The starting design is a 77-residue minibinder that rests two helices against a nucleotide-binding universal stress protein of the UspA family, from Rhizobiaceae. The structures and binding outcomes described here all come from computation, not from measurement.

Target sequence: MYKHILIPTDGSELATEALEKALDLAVEMSAKATVLVVVEPLQAITLNPSGLEIAYAEYDRQVEEAAKGILADAKAAAEKRGVDVDLEKITSTNPAQVIVDVSAKHECDLIAIGSRGRSGISAFMLGSVTLKVLALTKTPVLVYR

Starting binder: HLSPIMAEILKNVIRILKRVLRALRREIKENPGDEEDVRDDRKYMRDIRQLMARLASVIIERGSAEDAEDAADLMAN

Modelled complex:
Amino acid sequence: MYKHILIPTDGSELATEALEKALDLAVEMSAKATVLVVVEPLQAITLNPSGLEIAYAEYDRQVEEAAKGILADAKAAAEKRGVDVDLEKITSTNPAQVIVDVSAKHECDLIAIGSRGRSGISAFMLGSVTLKVLALTKTPVLVYR
Amino acid sequence: HLSPIMAEILKNVIRILKRVLRALRREIKENPGDEEDVRDDRKYMRDIRQLMARLASVIIERGSAEDAEDAADLMAN
């Protein structure tokens, strides 16, 4: 049924659980997977466009190291299952749009996302990235809650 | 919400900034007569403290209780 599954991840426990379940689904479907890490620049986190070069350099270095680790773990998980996998890392202030664009680029026919609303208000709400993805694409989205 | 990995990265940025503050304080103490350099260093230190506060605020607001406690400790010491 599905042939190419896009799996966005941020390395969190929820995202890692979703990744593993999506890879199990890929095995059942004989599908390939694309694992995508979207990272945000420090400017987007601090909401301050001017900043200290040393802070930005250190942030970028550590985010690159973390992204490499996340993708290496995803690759190992896919290889263990015999799933053909592509790995992508993209820096952007708009992760939902990146997810949609990468899905289109790889002609993915399913997007598999771990998603949890903000804690303390409602456990039934989806994360903001997931809601934006649903608004931006007609590609089926499987949400692991 | 802030993942534990992102929280640790932001804490490490605060730690680096603290080292820079310490070095600048030492430079001012050792070279007090270079008034233009001292003024530039003090402005840079204010910018560093502001960024540290913003990073700590992000960790406190979006991180776990443990990460928030760590950020508060980093800012206090």

The binder's first helix follows a target helix. Its Met6, Ile9, Leu10 and Val13 gather around the target's Tyr59, and its Asn12 hydrogen-bonds to the target's Gln62. On the second helix, Tyr44, Ile48 and Leu51 surround the target's loop residue Leu52.

Each variant is built on and compared with the reference, the best design so far. Its substitutions carry forward only if it becomes the new reference.

## Variant 1

Val13 to Ile, Asp47 to Asn, Gln50 to Glu and Arg54 to Gly together give a predicted gain, making this the reference.

Binder Asp47 only grazed the target's Leu52. Asn47 lies against the target's Pro49 and Leu52 and hydrogen-bonds to the backbone of its Ser50. A neutral amide, able to donate hydrogen bonds, plausibly suits this uncharged loop better than a carboxylate. Binder Ile13 keeps the target's Glu58 and Tyr59 but lets go of Ala55, while Glu50 and Gly54 make only faint contact.

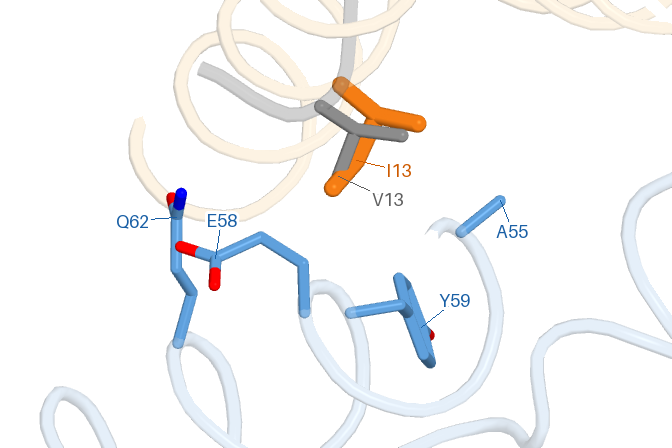
Binder Val13 to Ile beside the target's Ala55, Glu58, Tyr59 and Gln62, with the old side chain gray, the new one orange and target residues blue. Each close-up shows one of several predicted models, with close polar atoms joined by dashes; the text follows the consensus of the predictions, so the two can differ.

## Variant 2

With Met6 to Lys, Leu17 to Val, Val20 to Ser and Leu51 to Phe, predicted affinity falls.

Binder Met6 covered the target's Tyr59 and Val63, whereas the charged Lys6 merely brushes the target's Glu40. Binder Phe51 reaches the target's Leu42 and Tyr56 but leaves Pro49, and the binder's Asn47 loses its backbone hydrogen bond. Either disruption could explain the loss.

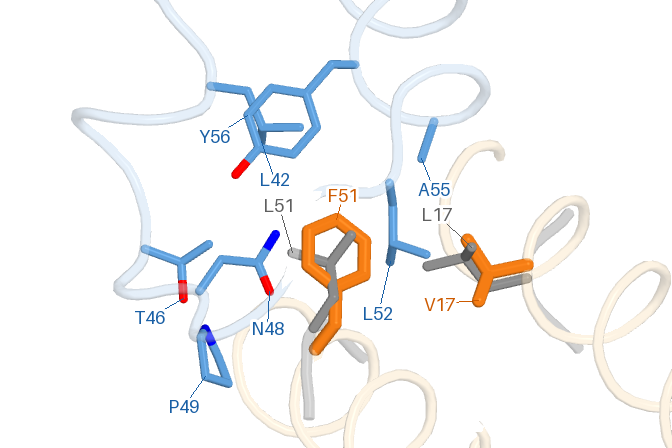
Binder Leu51 to Phe and Leu17 to Val, with the target's Leu42, Pro49, Leu52, Ala55 and Tyr56.

## Variant 3

Met6 to Ser, Leu10 to Phe, Leu17 to Lys and Tyr44 to Leu produce a large predicted loss.

This binder cannot be placed reliably, so there are no new contacts to read. In the reference, its Met6 and Leu10 both meet the target's Tyr59. Shrinking one while enlarging the other may spoil that fit.

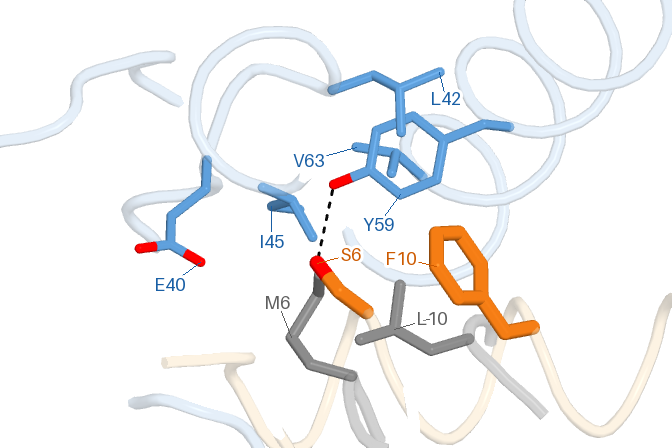
Binder Leu10 to Phe and Met6 to Ser, with the target's Glu40, Leu42, Ile45, Tyr59 and Val63.

## Variant 4

The combination of Pro4 to Asn, Ile5 to Gly, Val20 to Ile and Asn47 to Ala comes out far behind in the prediction.

Binder Ala47 has no amide to bond with the target's Ser50 and only skims the loop. Binder Gly5 gives up Ile5's contacts with the target's Gly11 and Ile70, and glycine may also loosen the helix. Positions 4 and 20 have little contact either way.

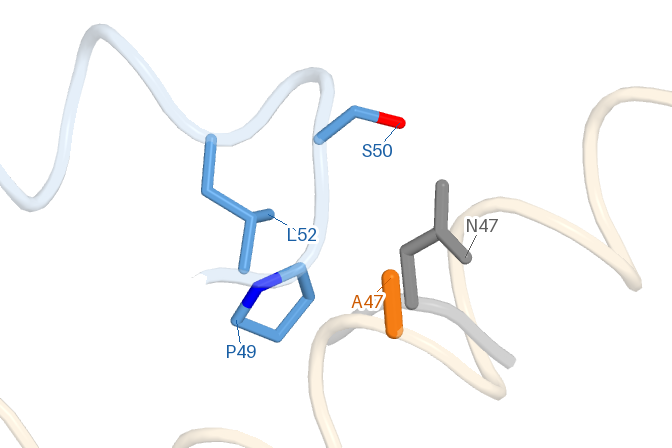
Binder Asn47 to Ala beside the target's Pro49, Ser50 and Leu52.

## Variant 5

Ile16 to Leu, Asn47 to Met, Ile48 to Glu and Leu55 to Met are expected to reduce affinity sharply.

Binder Met47 touches the target's Ser50 without the hydrogen bond, and Glu48 presses a charge against the target's nonpolar Leu52. Both look like poor chemical matches. Binder Leu16 keeps the target's Glu58, while Met55 moves from the target's Thr46 to Leu42.

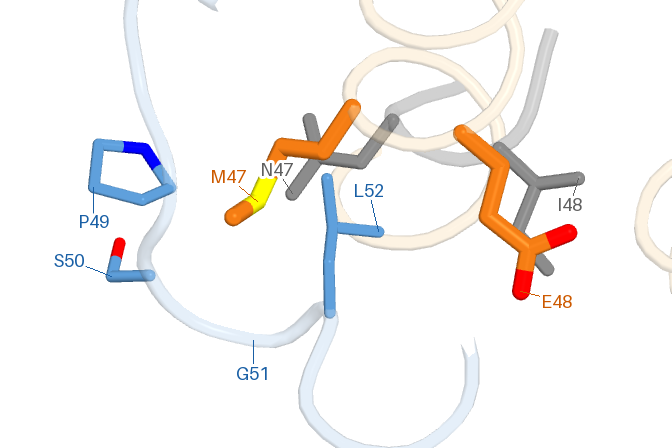
Binder Asn47 to Met and Ile48 to Glu, with the target's Pro49, Ser50, Gly51 and Leu52.

## Variant 6

Predicted binding is reduced by Met6 to Ile, Leu10 to Phe, Leu55 to Ile and Arg62 to Tyr.

Binder Ile6 loses the target's Tyr59 and hardly reaches Val63, suggesting that methionine's length matters as well as its nonpolar character. Binder Tyr62 gives up a salt bridge to the target's Glu40. The binder's Phe10 and Ile55 both pick up the target's Leu42, apparently without making up the difference.

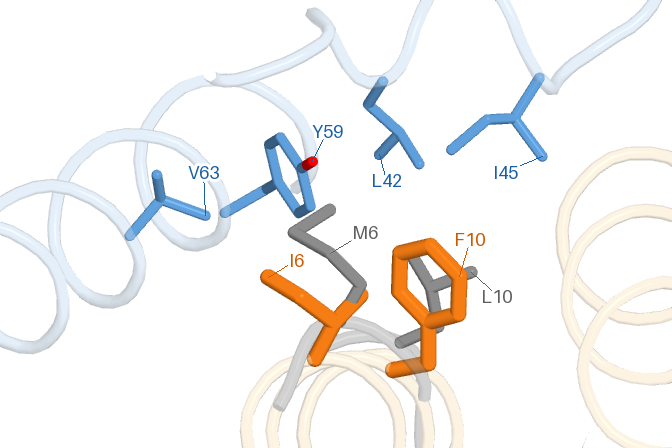
Binder Leu10 to Phe and Met6 to Ile, with the target's Leu42, Ile45, Tyr59 and Val63.

## Variant 7

Pairing Val20 to Leu with Leu51 to Val brings a predicted loss.

Binder Val51 still meets the target's Pro49 and Leu52, and Leu20 adds a light touch on Leu52. However, the binder's Asn47 loses its bond to the backbone of the target's Ser50. The shorter side chain at binder position 51 may seat the loop differently.

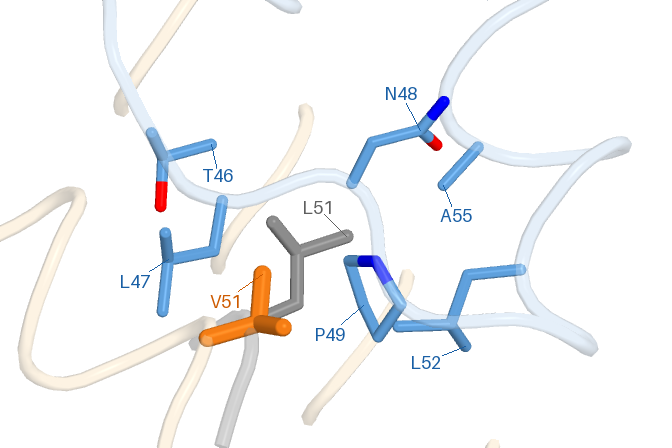
Binder Leu51 to Val among the target's Thr46, Pro49, Leu52 and Ala55.

## Variant 8

With Tyr44 to Leu and Leu55 to Ile, predicted affinity rises, and this becomes the reference.

Binder Leu44 settles against the target's Gly51, which the bulkier tyrosine only grazed. Binder Ile55 trades the target's Thr46 for Leu42, a good nonpolar match. Nearby, binder Leu51 gains the target's Tyr56, and the backbone of binder Gly54 hydrogen-bonds to the target's Thr46. Both substitutions appeared earlier in losing variants, where their companions may have masked a benefit.

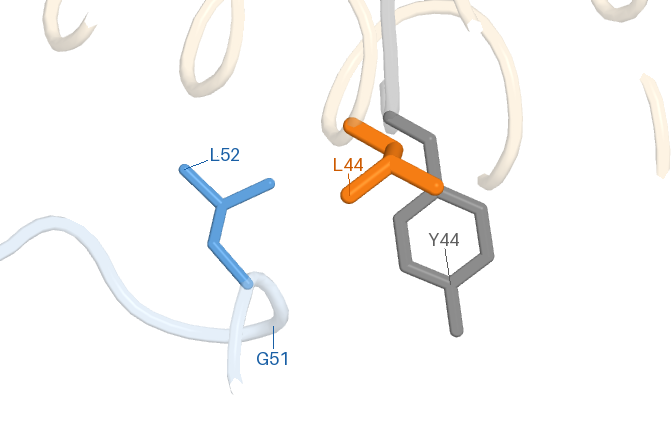
Binder Tyr44 to Leu beside the target's Gly51 and Leu52.

## Variant 9

Ile5 to Thr and Asp40 to Arg leave predicted binding essentially unchanged, so the reference stays.

Binder Thr5 exchanges contacts with the target's Gly11 and Ile70 for a slight touch on Ala66, which suggests those contacts are dispensable. Binder position 40 stays clear of the target with either charge.

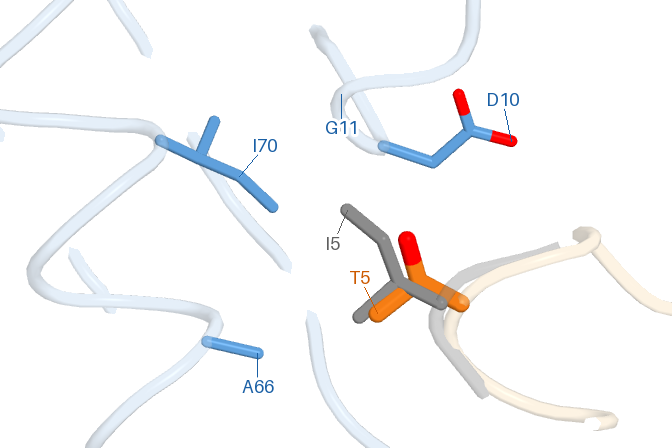
Binder Ile5 to Thr, with the target's Asp10, Gly11, Ala66 and Ile70.

## Variant 10

A steep predicted loss follows Ser3 to Ala, Pro4 to Lys, Ile55 to Val and Arg62 to Phe.

Binder Val55, one carbon shorter than isoleucine, retains only a weak touch on the target's Leu42. Binder Phe62 cannot form the salt bridge to the target's Glu40. Binder Ala3 keeps the target's Asp10, while Lys4 loses a marginal contact. These changes may add up, but none is tested alone.

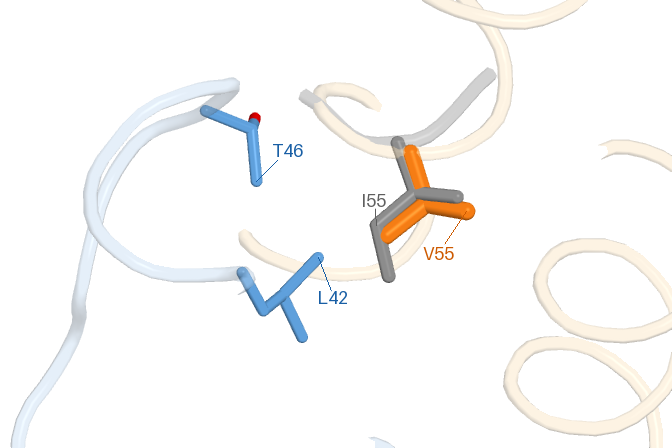
Binder Ile55 to Val beside the target's Leu42 and Thr46.

## Variant 11

Ser3 to Thr, Ile16 to Leu, Val20 to Leu and Val58 to Ile come out ahead in the prediction and form the new reference.

Binder Thr3 adds the target's Ser12 to its Asp10 contact, and Leu16 adds the target's Ala55 to Glu58. Binder Leu20 just reaches the target's Ile54, while Leu44 gains the target's Leu52. This broader coverage may explain the gain, although binder Ile58 has a looser hold on the target's Ile45. The binder's Gly54 hydrogen bond and Arg62 salt bridge both disappear, so neither seems essential.

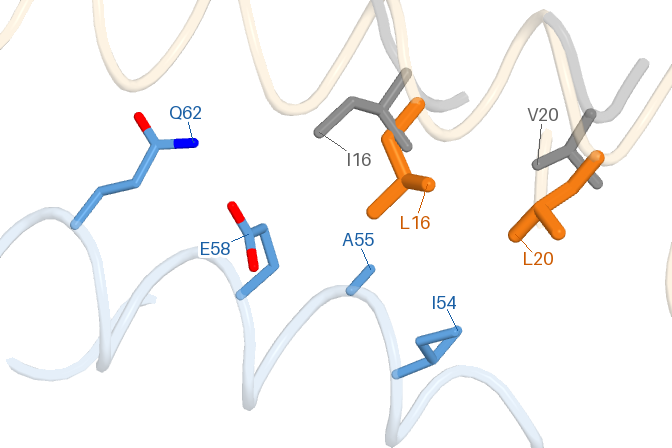
Binder Ile16 to Leu and Val20 to Leu, with the target's Ile54, Ala55, Glu58 and Gln62.

## Variant 12

Thr3 to Ser, Leu44 to Tyr, Asn47 to Asp and Gly54 to Lys are expected to reduce affinity.

In the reference, binder Asn47 hydrogen-bonds to both the backbone and side chain of the target's Ser50, and Asp47 does neither. Binder Tyr44 loses the target's Gly51, and Ser3 loses the target's Ser12. Binder Lys54 gains the target's Thr46 and Asn48, which seems insufficient compensation.

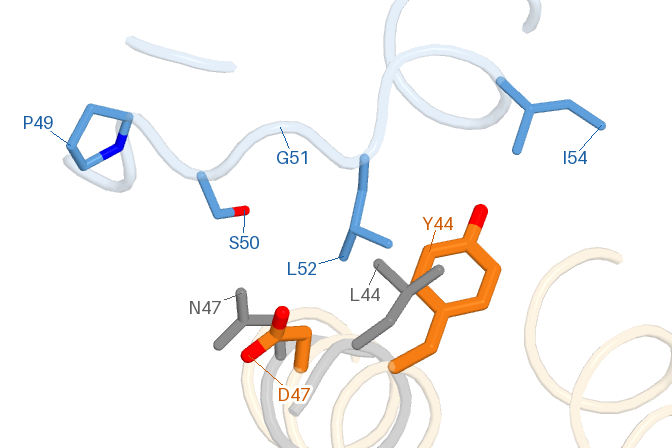
Binder Leu44 to Tyr and Asn47 to Asp, with the target's Pro49, Ser50, Gly51 and Leu52.

## Variant 13

Predicted affinity falls steeply with Leu44 to Met, Asn47 to Asp, Glu50 to Asp and Leu51 to Lys.

Binder Leu51 nestled among the target's Pro49, Leu52 and Tyr56, a nonpolar setting poorly suited to a charge, and Lys51 makes only glancing contacts. The binder's Asp47 and Asp50 disengage, and its Met44 scarcely reaches the target's Gly51. Much of the grip on the loop is gone.

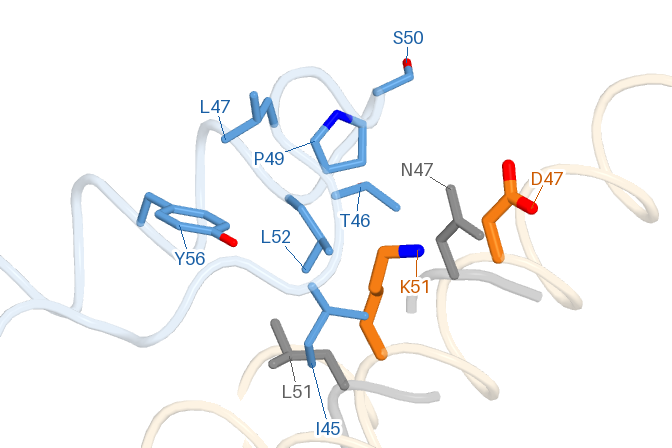
Binder Leu51 to Lys and Asn47 to Asp, with the target's Ile45, Pro49, Ser50, Leu52 and Tyr56.

## Variant 14

Thr3 to Ile, Ile5 to Phe, Leu20 to Arg and Leu44 to Trp put the design far behind in the prediction.

Binder Phe5 finds new nonpolar partners in the target's Val39, Ala66 and Ile70. Meanwhile, binder Ile3 loses the target's Ser12, Arg20 makes no lasting contact, and both Trp44 and Ile48 lose the target's Leu52. Binder Asn47 also gives up its bond to the side chain of the target's Ser50. Added bulk may be unseating the central interface.

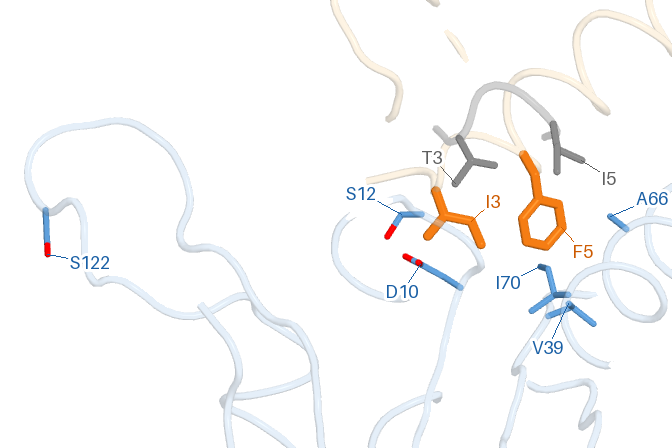
Binder Ile5 to Phe and Thr3 to Ile, with the target's Asp10, Ser12, Val39, Ala66 and Ile70.

## Variant 15

For Ile5 to Thr, Met6 to Gly, Asn47 to Asp and Gly54 to Lys, predicted binding is greatly reduced.

Binder Gly6 has no side chain to cover the target's Tyr59 and Val63, and Asp47 again lacks the bonds to the target's Ser50. Weakening both helices' contacts at once is a likely cause. Binder Thr5 keeps a faint contact, and Lys54 holds none.

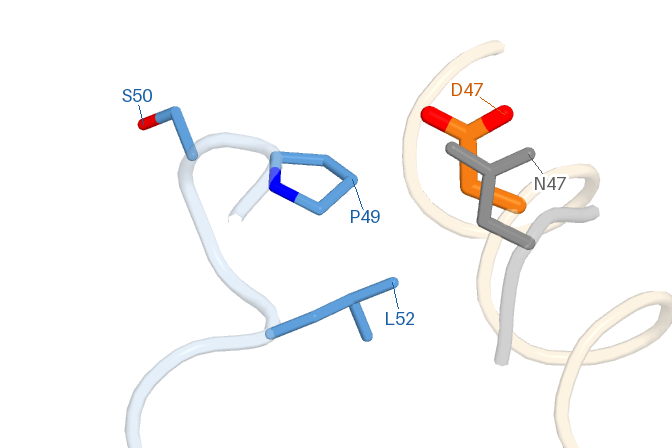
Binder Asn47 to Asp beside the target's Pro49, Ser50 and Leu52.

## Variant 16

Leu2 to Phe, Leu16 to Met, Leu51 to Pro and Ile58 to Leu cause a large predicted loss.

The binder shifts on the target. Its Pro51 keeps the target's Leu52 but loses Pro49 and Tyr56, and proline, lacking a backbone NH, may distort the helix. Binder Met16 swaps the target's Ala55 for Ile54, Leu58 disengages, and Phe2 adds little.

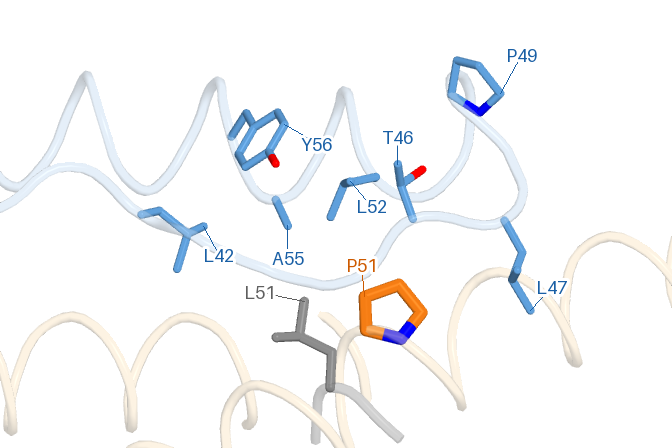
Binder Leu51 to Pro among the target's Leu42, Pro49, Leu52 and Tyr56.

## The final design

Variant 11 is the best overall, combining its own substitutions with those of variants 1 and 8. It is predicted to bind far better than the start, with a confidently modelled interface.

Final binder: HLTPIMAEILKNIIRLLKRLLRALRREIKENPGDEEDVRDDRKLMRNIRELMAGIASIIIERGSAEDAEDAADLMAN

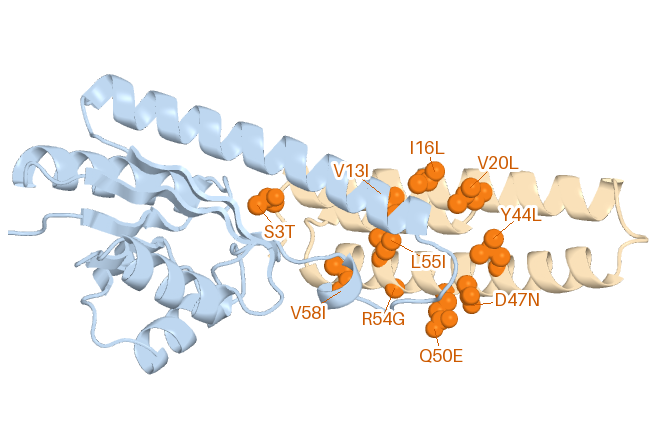
The final complex, with the target pale blue, the binder pale orange and side chains that differ from the start as orange spheres.

## What this target wants

Along the target's helix, the predictions favor a nonpolar strip of binder Met6, Ile9, Leu10 and Ile13 around the target's Tyr59. Binder Leu16 extends it to the target's Ala55, and Asn12 bonds to the target's Gln62. At the edge, binder Thr3 meets the target's Asp10 and Ser12.

Around the target's Pro49 to Leu52 loop, they favor medium-sized aliphatic side chains at binder positions 44, 48 and 51, with Asn47 hydrogen-bonding to the target's Ser50. Binder Ile55 covers the target's nearby Leu42.

Every variant that replaces binder Met6, Asn47 or Leu51 falls behind in the prediction, though always with other substitutions present. The predictions also argue against charges at binder positions 6, 47, 48 and 51, large rings at 44, and glycine or proline in place of helical contact residues. Extra contacts at the rim do not appear to compensate for loosening the hold on the target's Tyr59 or its loop.